# Side-chain edits in a minibinder against a carboxypeptidase-like regulatory domain-containing protein

The target is a carboxypeptidase-like regulatory domain-containing protein from Thiolapillus sp.

Target sequence: YQPSLRSPWLAAAALSPDSTSITGWIKGPAGAPLTANISAAQLEGSTWVTKAQVSSDPQTGYYAFPDLPEGKYRIKFESNNYDIEVWDKGDGATDYSQGKDVVVWKEDYFSQGGINATLMHKDVTSECIAGDDLNLTGFTVGTHDRTTTGMLATSPNAVVPEGAIVKLTAGSGIGFGKPFSVHNTGMLQAIVAPGISCP

Starting binder sequence: MKKRRRSGNLTVRQIYIDENGEEKEKEEELTFKSKKPFILIILEDPENKKPTVKVLDEDGNVLEEKIYDASKGKRIELDGELILTED

Predicted complex (target, then binder):
């Protein structure tokens, strides 16, 4: 055993997937890799206690928990500006108690693969960003009020879906990626105005 | 003091179904300038089912308006930009 590894598990935290216990990928709604924080918890008494946290790779979306003790875990997925998900539920589940057990078996040498999530962008009633730009990939149903004091941009293929009501406000301008679509029953209101302030 | 100008240069497409059941598009350019804040609105009038693209200034004056025959309309697509420019 290497003496220079008095913290061998910090070096081992860069281990290959063969030494991992739970793996998967995280993507955004358009299928692109997404950086997320992934938490694994165990039930202790009546309380779910987080035992490990990792981040997904921004280039691939893949994550791996190294060398978890055997047992039953529940997995939570979080990313800034995205709804929380819990395995194997969607964006309506925000608590470990709503999830499904993921079992780690040390004696079997198996990683629990396929513990994946596609995170959905938060549908906030309103959001105001000061001193920075706002970039949007699309909307779900409901009413959305998104504001920036800077530039607002939509990525290509952004959609205002059936029945959605979307208000965009920007201090410097709004750019619509090609194409930006508004369903015939959706509504878009886009405003460029000086002097925007956020609470 | 610098003057502020607001402008839009948008390509606007109505996607619709023609009488043969085929998906078609009608493309137009929407270009405008205003010294006042403006609002781009895309909506379908629920009663008349006519997709409408409007640009209003802050006083409610119509700077631009496109009304589409919505009887076969599916969506409005757009690209381009709305910009605040300082002189």
């Amino acid at each position: 055993y290497q003496p220079s590894l008095r913290s061998p598990w910090l070096a081992a935290a860069a281990l290959s997937p063969d030494s991992t216990s739970i793996t998967g990928w995280i993507k955004g709604p358009a299928g692109a890799p997404l950086t997320a924080n992934i938490s694994a918890a165990q039930l202790e008494g009546s309380t779910w206690v987080t035992k490990a946290q990792v981040s997904s790779d921004p280039q691939t979306g893949y994550y791996a928990f190294p060398d978890l003790p055997e047992g039953k875990y529940r997995i939570k997925f979080e990313s800034n500006n995205y709804d929380i998900e819990v395995w194997d539920k969607g964006d309506g589940a925000t608590d470990y108690s709503q999830g499904k057990d993921v079992v780690v078996w040390k004696e079997d040498y198996f990683s629990q693969g396929g513990i994946n999530a596609t995170l959905m962008h938060k549908d906030v009633t309103s959001e105001c960003i000061a001193g920075d730009d706002l970039n949007l990939t699309g909307f779900t149903v409901g009413t959305h009020d998104r504001t920036t004091t800077g530039m607002l941009a939509t990525s290509p293929n952004a959609v205002v879906p059936e029945g959605a009501i979307v208000k965009l406000t920007a201090g410097s301008g709004i750019g619509f990626g090609k194409p930006f679509s508004v369903h015939n029953t959706g509504m878009l209101q886009a405003i460029v105005a000086p002097g925007i302030s956020c609470p | 003091m610098k003057k502020r100008r607001r402008s839009g240069n948008l390509t606007v497409r109505q996607i619709y179904i023609d009488e043969n059941g085929e998906e078609k598009e009608k493309e137009e350019e929407l270009t405008f300038k205003s010294k006042k804040p403006f609002i781009l609105i895309i909506l379908e009038d629920p009663e008349n089912k006519k997709p409408t693209v409007k640009v209003l200034d802050e006083d409610g004056n119509v700077l631009e308006e496109k009304i589409y025959d919505a009887s076969k309309g599916k969506r409005i697509e757009l690209d381009g930009e709305l910009i605040l420019t300082e002189d």

All structures and binding outcomes described here come from computation, and none has been measured.

## L78R

Following L78R, predicted binding is greatly reduced relative to the starting design, which serves as the parent. Binder L78 lies in a strand, touching target F176 and F180 and forming a backbone hydrogen bond with the latter. The arginine candidate cannot be placed reliably on the target, probably because burying a charge among these aromatic rings is costly.

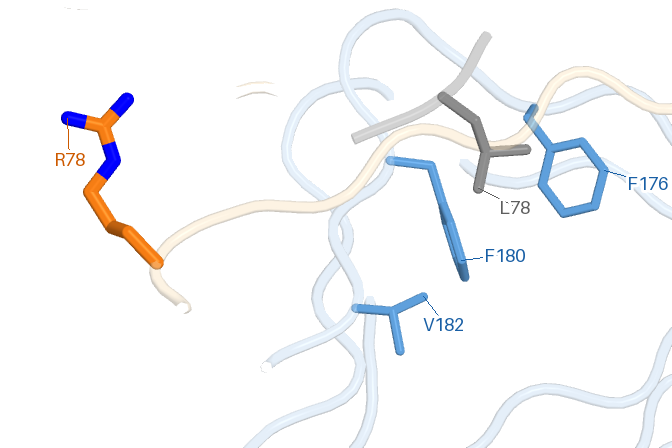
L78R overlaid on the parent's pose beside target F176, F180 and V182, with the old side chain gray, the new one orange and target residues blue. Only one of the repeated predictions is pictured each time, with dashes for its possible hydrogen bonds; the text counts only contacts that most of the models share.

## R75G and L78Y

Prediction places the candidate with R75G and L78Y far below the parent. Binder R75 only skims target S181 through N184, whereas L78 nestles against F176 and F180; after the edits, no dependable binding mode emerges. Tyrosine may be too bulky for the site and glycine may loosen the strand, but their effects cannot be separated.

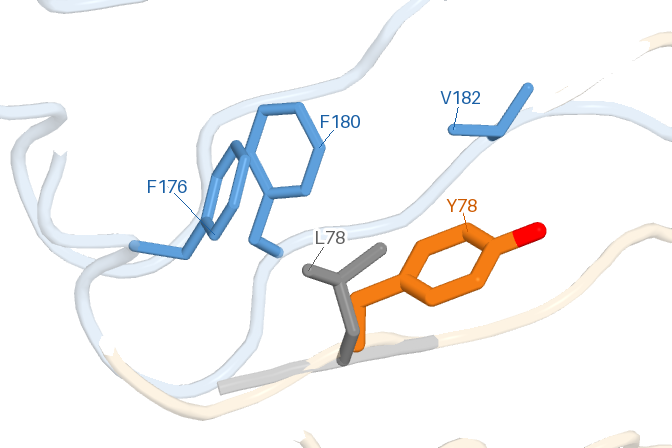
L78Y beside target F176, F180 and V182.

## I42K

I42K yields a binder expected to grip the target less firmly than the parent. On the binder's other main interface strand, I42 meets target V182 and L188 and hydrogen-bonds to the L188 backbone. Lysine merely grazes target M187 through Q189, and binder L40, L43 and L78 also lose contacts. A charge at this nonpolar site appears to unsettle the surrounding packing.

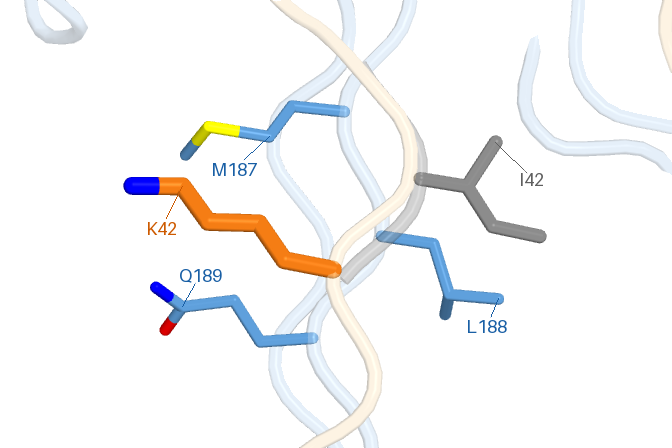
I42K near target M187, L188 and Q189, with the parent overlaid on the candidate's pose.

## G80Q

When introduced into the parent, G80Q severely impairs modelled binding. Binder G80 is a strand residue whose backbone hydrogen-bonds to that of target F176. With glutamine, the binder's placement becomes uncertain, suggesting that this close approach leaves little room for a side chain.

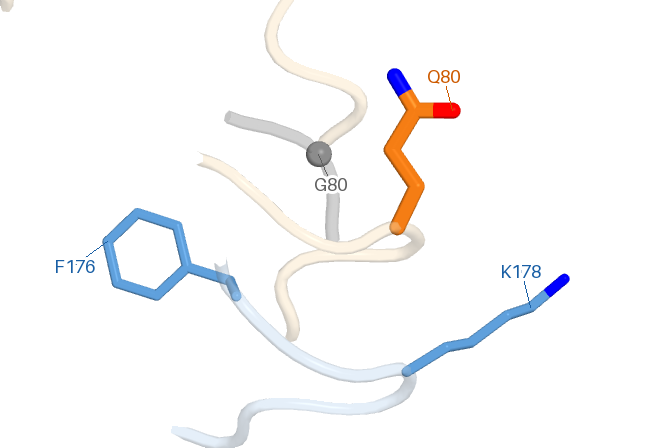
G80Q overlaid on the parent's pose near target F176 and K178.

## P37F

With P37F, predicted binding holds about steady, and the parent is retained. The binder's loop proline brushes target V192, A193 and P194, and phenylalanine makes similarly faint contact with I191 and V192. Although binder R75 gains contact with target H183, the new ring seems to find little surface to cover.

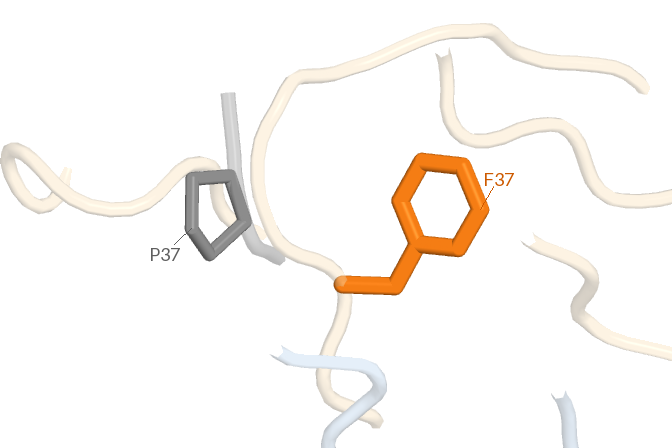
P37F with the parent overlaid on the candidate's pose and no target residue near enough to draw.

## G80M

Following G80M, computed binding falls sharply. The parent's backbone bond from G80 to target F176 gives way to a complex with no well-defined arrangement. Since nonpolar methionine fares as badly as polar glutamine, the likely cause is size, or a backbone shape that glycine adopts more easily.

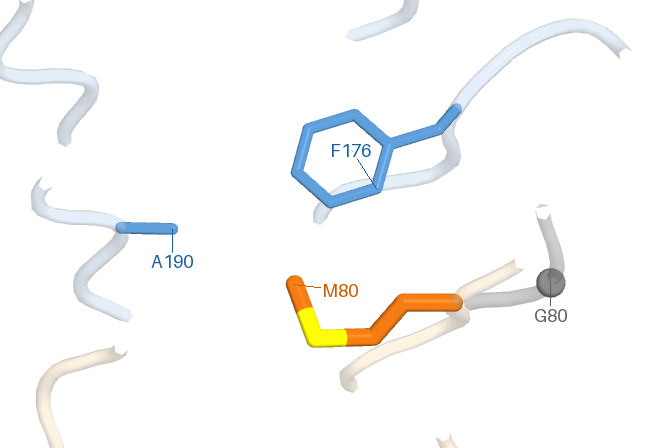
G80M near target F176 and A190.

## R13E and I76S

The pairing of R13E and I76S ranks far below the parent in predicted binding. Binder position 13, in the first strand, loses its glancing contact with target K178 and P179, so the acid finds no lasting salt bridge to the lysine. Binder S76 keeps isoleucine's backbone bond to target V182, while P37 and L84 gain contact with target P194.

These contacts do not explain so large a loss. Serine may support the strand less well than isoleucine, but neither edit is tested alone.

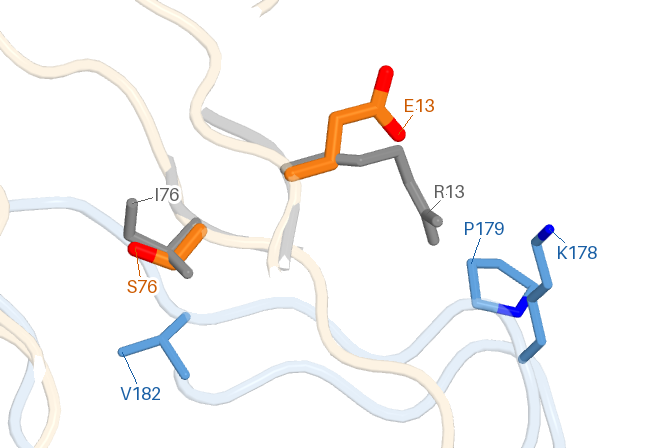
I76S and R13E with target K178, P179 and V182.

## I39P

I39P gives a candidate predicted to hold the target far less firmly than the parent. Binder I39 rests against target Q189 and I191, whereas proline only skirts A190 through V192. Along the same binder strand, L40, I42 and L43 lose their respective contacts with target F176, V182 and M187, and new contacts elsewhere do not compensate. Proline lacks an amide hydrogen and restricts the backbone, so it probably distorts the strand.

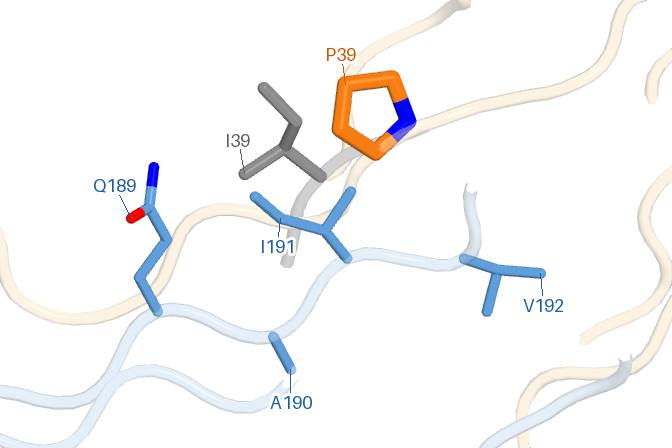
I39P beside target Q189, A190, I191 and V192.

## L82V and L84Y

Introduced together, L82V and L84Y strongly impair predicted binding. Binder L82 fits among target I174, F176 and V192 and bonds to the I174 backbone, while L84, in the following loop, pairs with target S172. The candidate has no trustworthy bound arrangement. Valine may underfill its site, tyrosine may crowd the loop, or both.

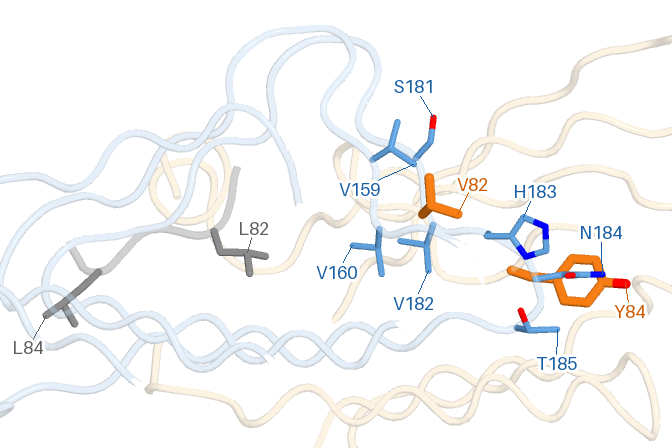
L82V and L84Y overlaid on the parent's pose, with target V159, V160 and S181 through T185 drawn.

## E77Q and L84K

With E77Q and L84K, modelled binding weakens. Binder strand residue E77 lies against target P179 and S181; glutamine keeps S181 and adds a hydrogen bond to it, but leaves P179. Binder K84 preserves leucine's contact and backbone bond with target S172, and P37 and R75 gain contacts. These mixed changes offer no clear explanation for the decline.

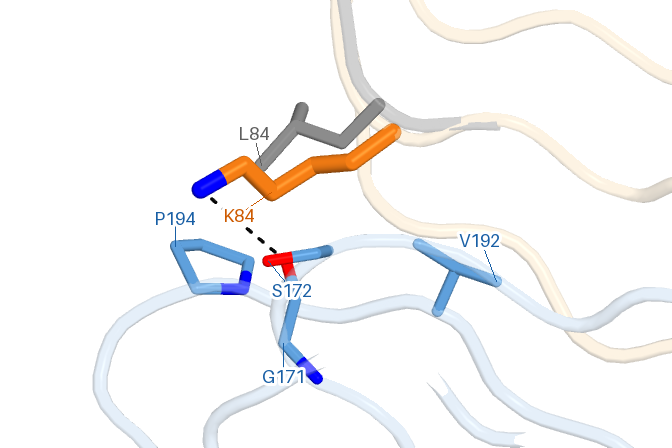
L84K near target G171, S172, V192 and P194.

## I76V and E77W

Following I76V and E77W, expected binding is much reduced. In the parent, I76 pairs with the backbone of target V182 and E77 touches target P179 and S181, but the candidate's contacts cannot be assigned with confidence. A large ring may suit this small, partly polar patch poorly, though the shorter valine could also contribute.

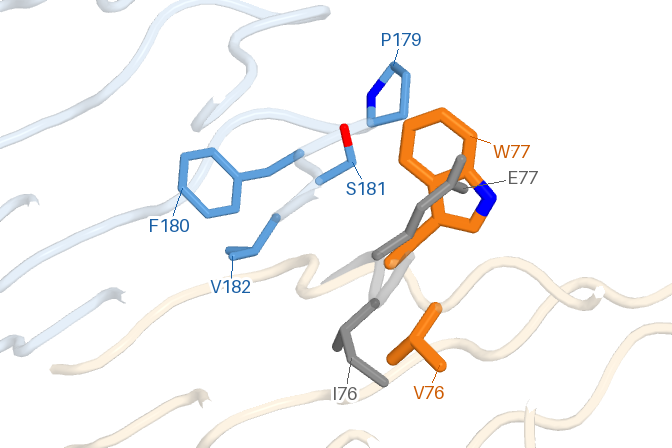
E77W and I76V beside target P179, F180, S181 and V182.

## R75F and G80L

Computed binding puts the combination of R75F and G80L far beneath the parent. Binder R75 ordinarily makes only light contact around target H183, and G80 bonds to target F176; the edited binder finds no convincing placement. The earlier edits at position 80 make leucine the likelier cause, without excluding a cost from phenylalanine.

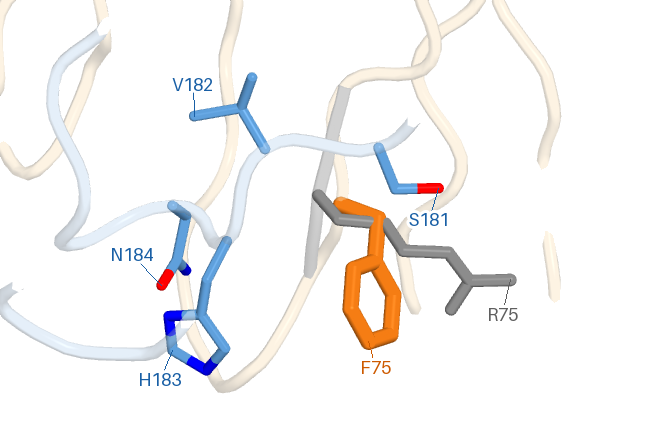
R75F near target S181, V182, H183 and N184.

## E77F

E77F yields a binder whose predicted grip is far weaker than the parent's. Phenylalanine touches target P179 and S181, just as glutamate does. Elsewhere, binder G73 loses its hydrogen bond to target N184, and binder R75 gains contact with target H183. These changes hardly account for the size of the drop, but the result agrees with the tryptophan candidate in suggesting that aromatic rings are unwelcome here.

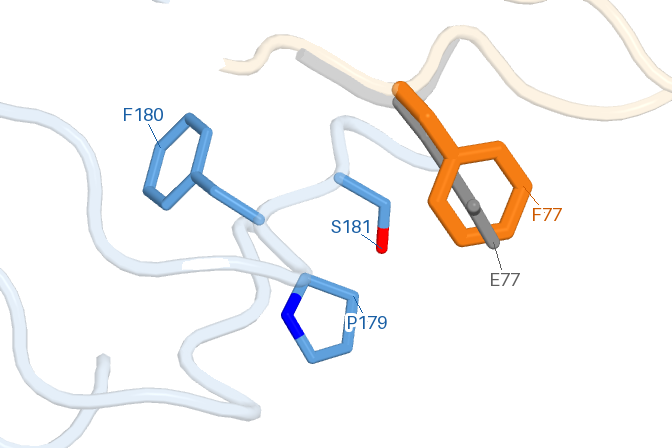
E77F beside target P179, F180 and S181.

## I42A and L82V

When made in the parent, I42A and L82V impair computed binding. Both backbone hydrogen bonds survive, but binder A42 no longer reaches target V182, and binder V82 retains side-chain contact with target V192 while losing I174 and F176. Binder L78 also parts from target F176. The shorter side chains probably leave the nonpolar interface underfilled, with each edit's share unknown.

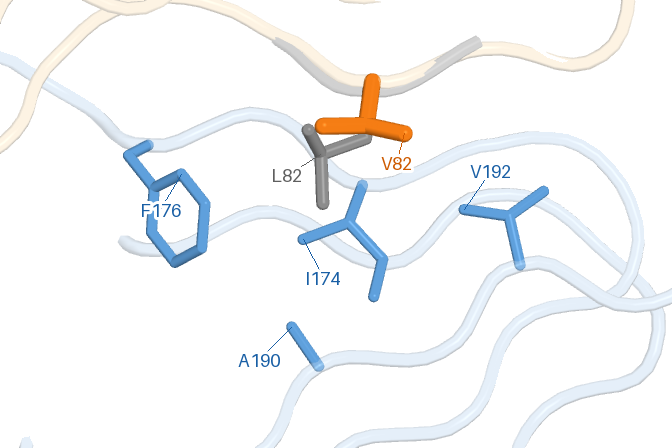
L82V with target I174, F176, A190 and V192.

## F38I

With F38I, predicted binding improves, and this candidate becomes the parent. Binder F38 leans on target V192; isoleucine keeps that contact and adds a backbone hydrogen bond to the same residue. Beta-branched side chains favor extended backbones, so isoleucine plausibly helps this end of the strand pair with the target. The gain comes despite a lost contact between binder L82 and target F176.

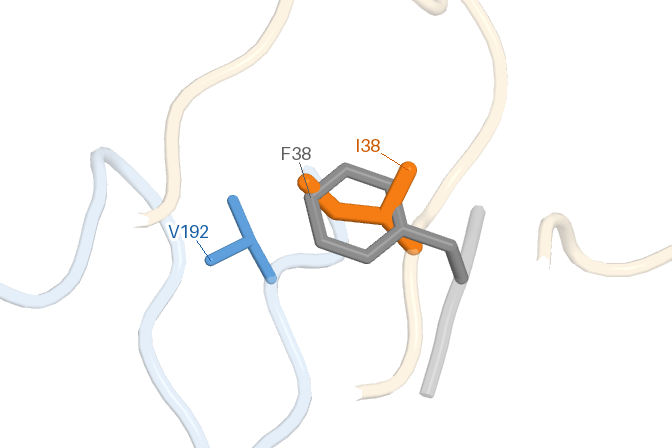
F38I beside target V192.

## L43K and L78M

Following L43K and L78M, modelled binding is enhanced over the F38I parent, and both edits are kept. Like the leucines they replace, binder K43 touches target M187, and binder M78 meets target F176 and F180 with its backbone bond intact.

The unchanged partners leave the gain unexplained. Flexible methionine may fit the aromatic rings better, and lysine may lay its aliphatic stem on target M187 while its charge stays in water, but neither edit can be credited alone.

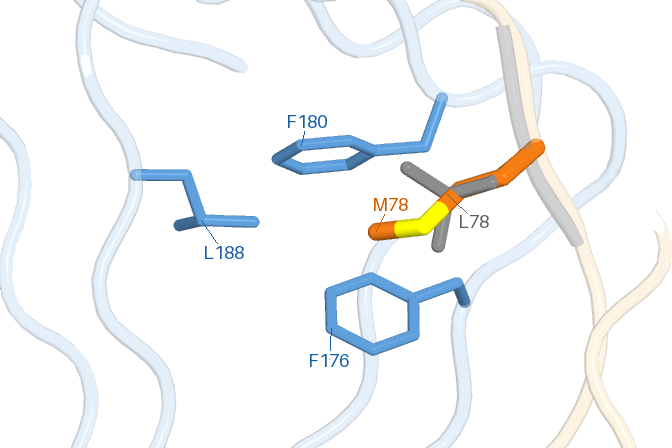
L78M with target F176, F180 and L188.

## F38I, L43K and L78M together

The best design of the series carries F38I, L43K and L78M. It is predicted to bind far better than the starting design, and its interface is modelled with confidence.

Final binder sequence: MKKRRRSGNLTVRQIYIDENGEEKEKEEELTFKSKKPIILIIKEDPENKKPTVKVLDEDGNVLEEKIYDASKGKRIEMDGELILTED

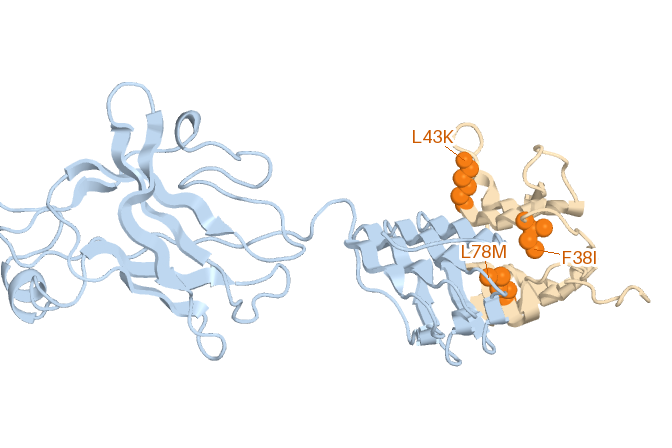
The whole complex, with the target pale blue, the binder pale orange and the side chains from F38I, L43K and L78M as orange spheres.

## What the target wants from a binder

The predictions favor two binder strands that pair with the target's backbone. Binder positions 38, 40 and 42 bond to target V192, A190 and L188, while positions 76, 78, 80 and 82 bond to target V182, F180, F176 and I174.

The favored binder side chains along these strands are mostly aliphatic: isoleucine at 38, 39, 42 and 76, leucine at 40 and 82, and methionine or leucine at 78. Position 80 does best as glycine. Charge is accommodated at 43, where lysine accompanies M78, and at 77, where no candidate improves on glutamate.

The predictions argue against positive charge at binder positions 42 and 78, proline at 39, bulky side chains at 80 and aromatic rings at 77. Paired edits also caution, less conclusively, against shortening the side chains at 42, 76 and 82, placing tyrosine at 78, or replacing L84.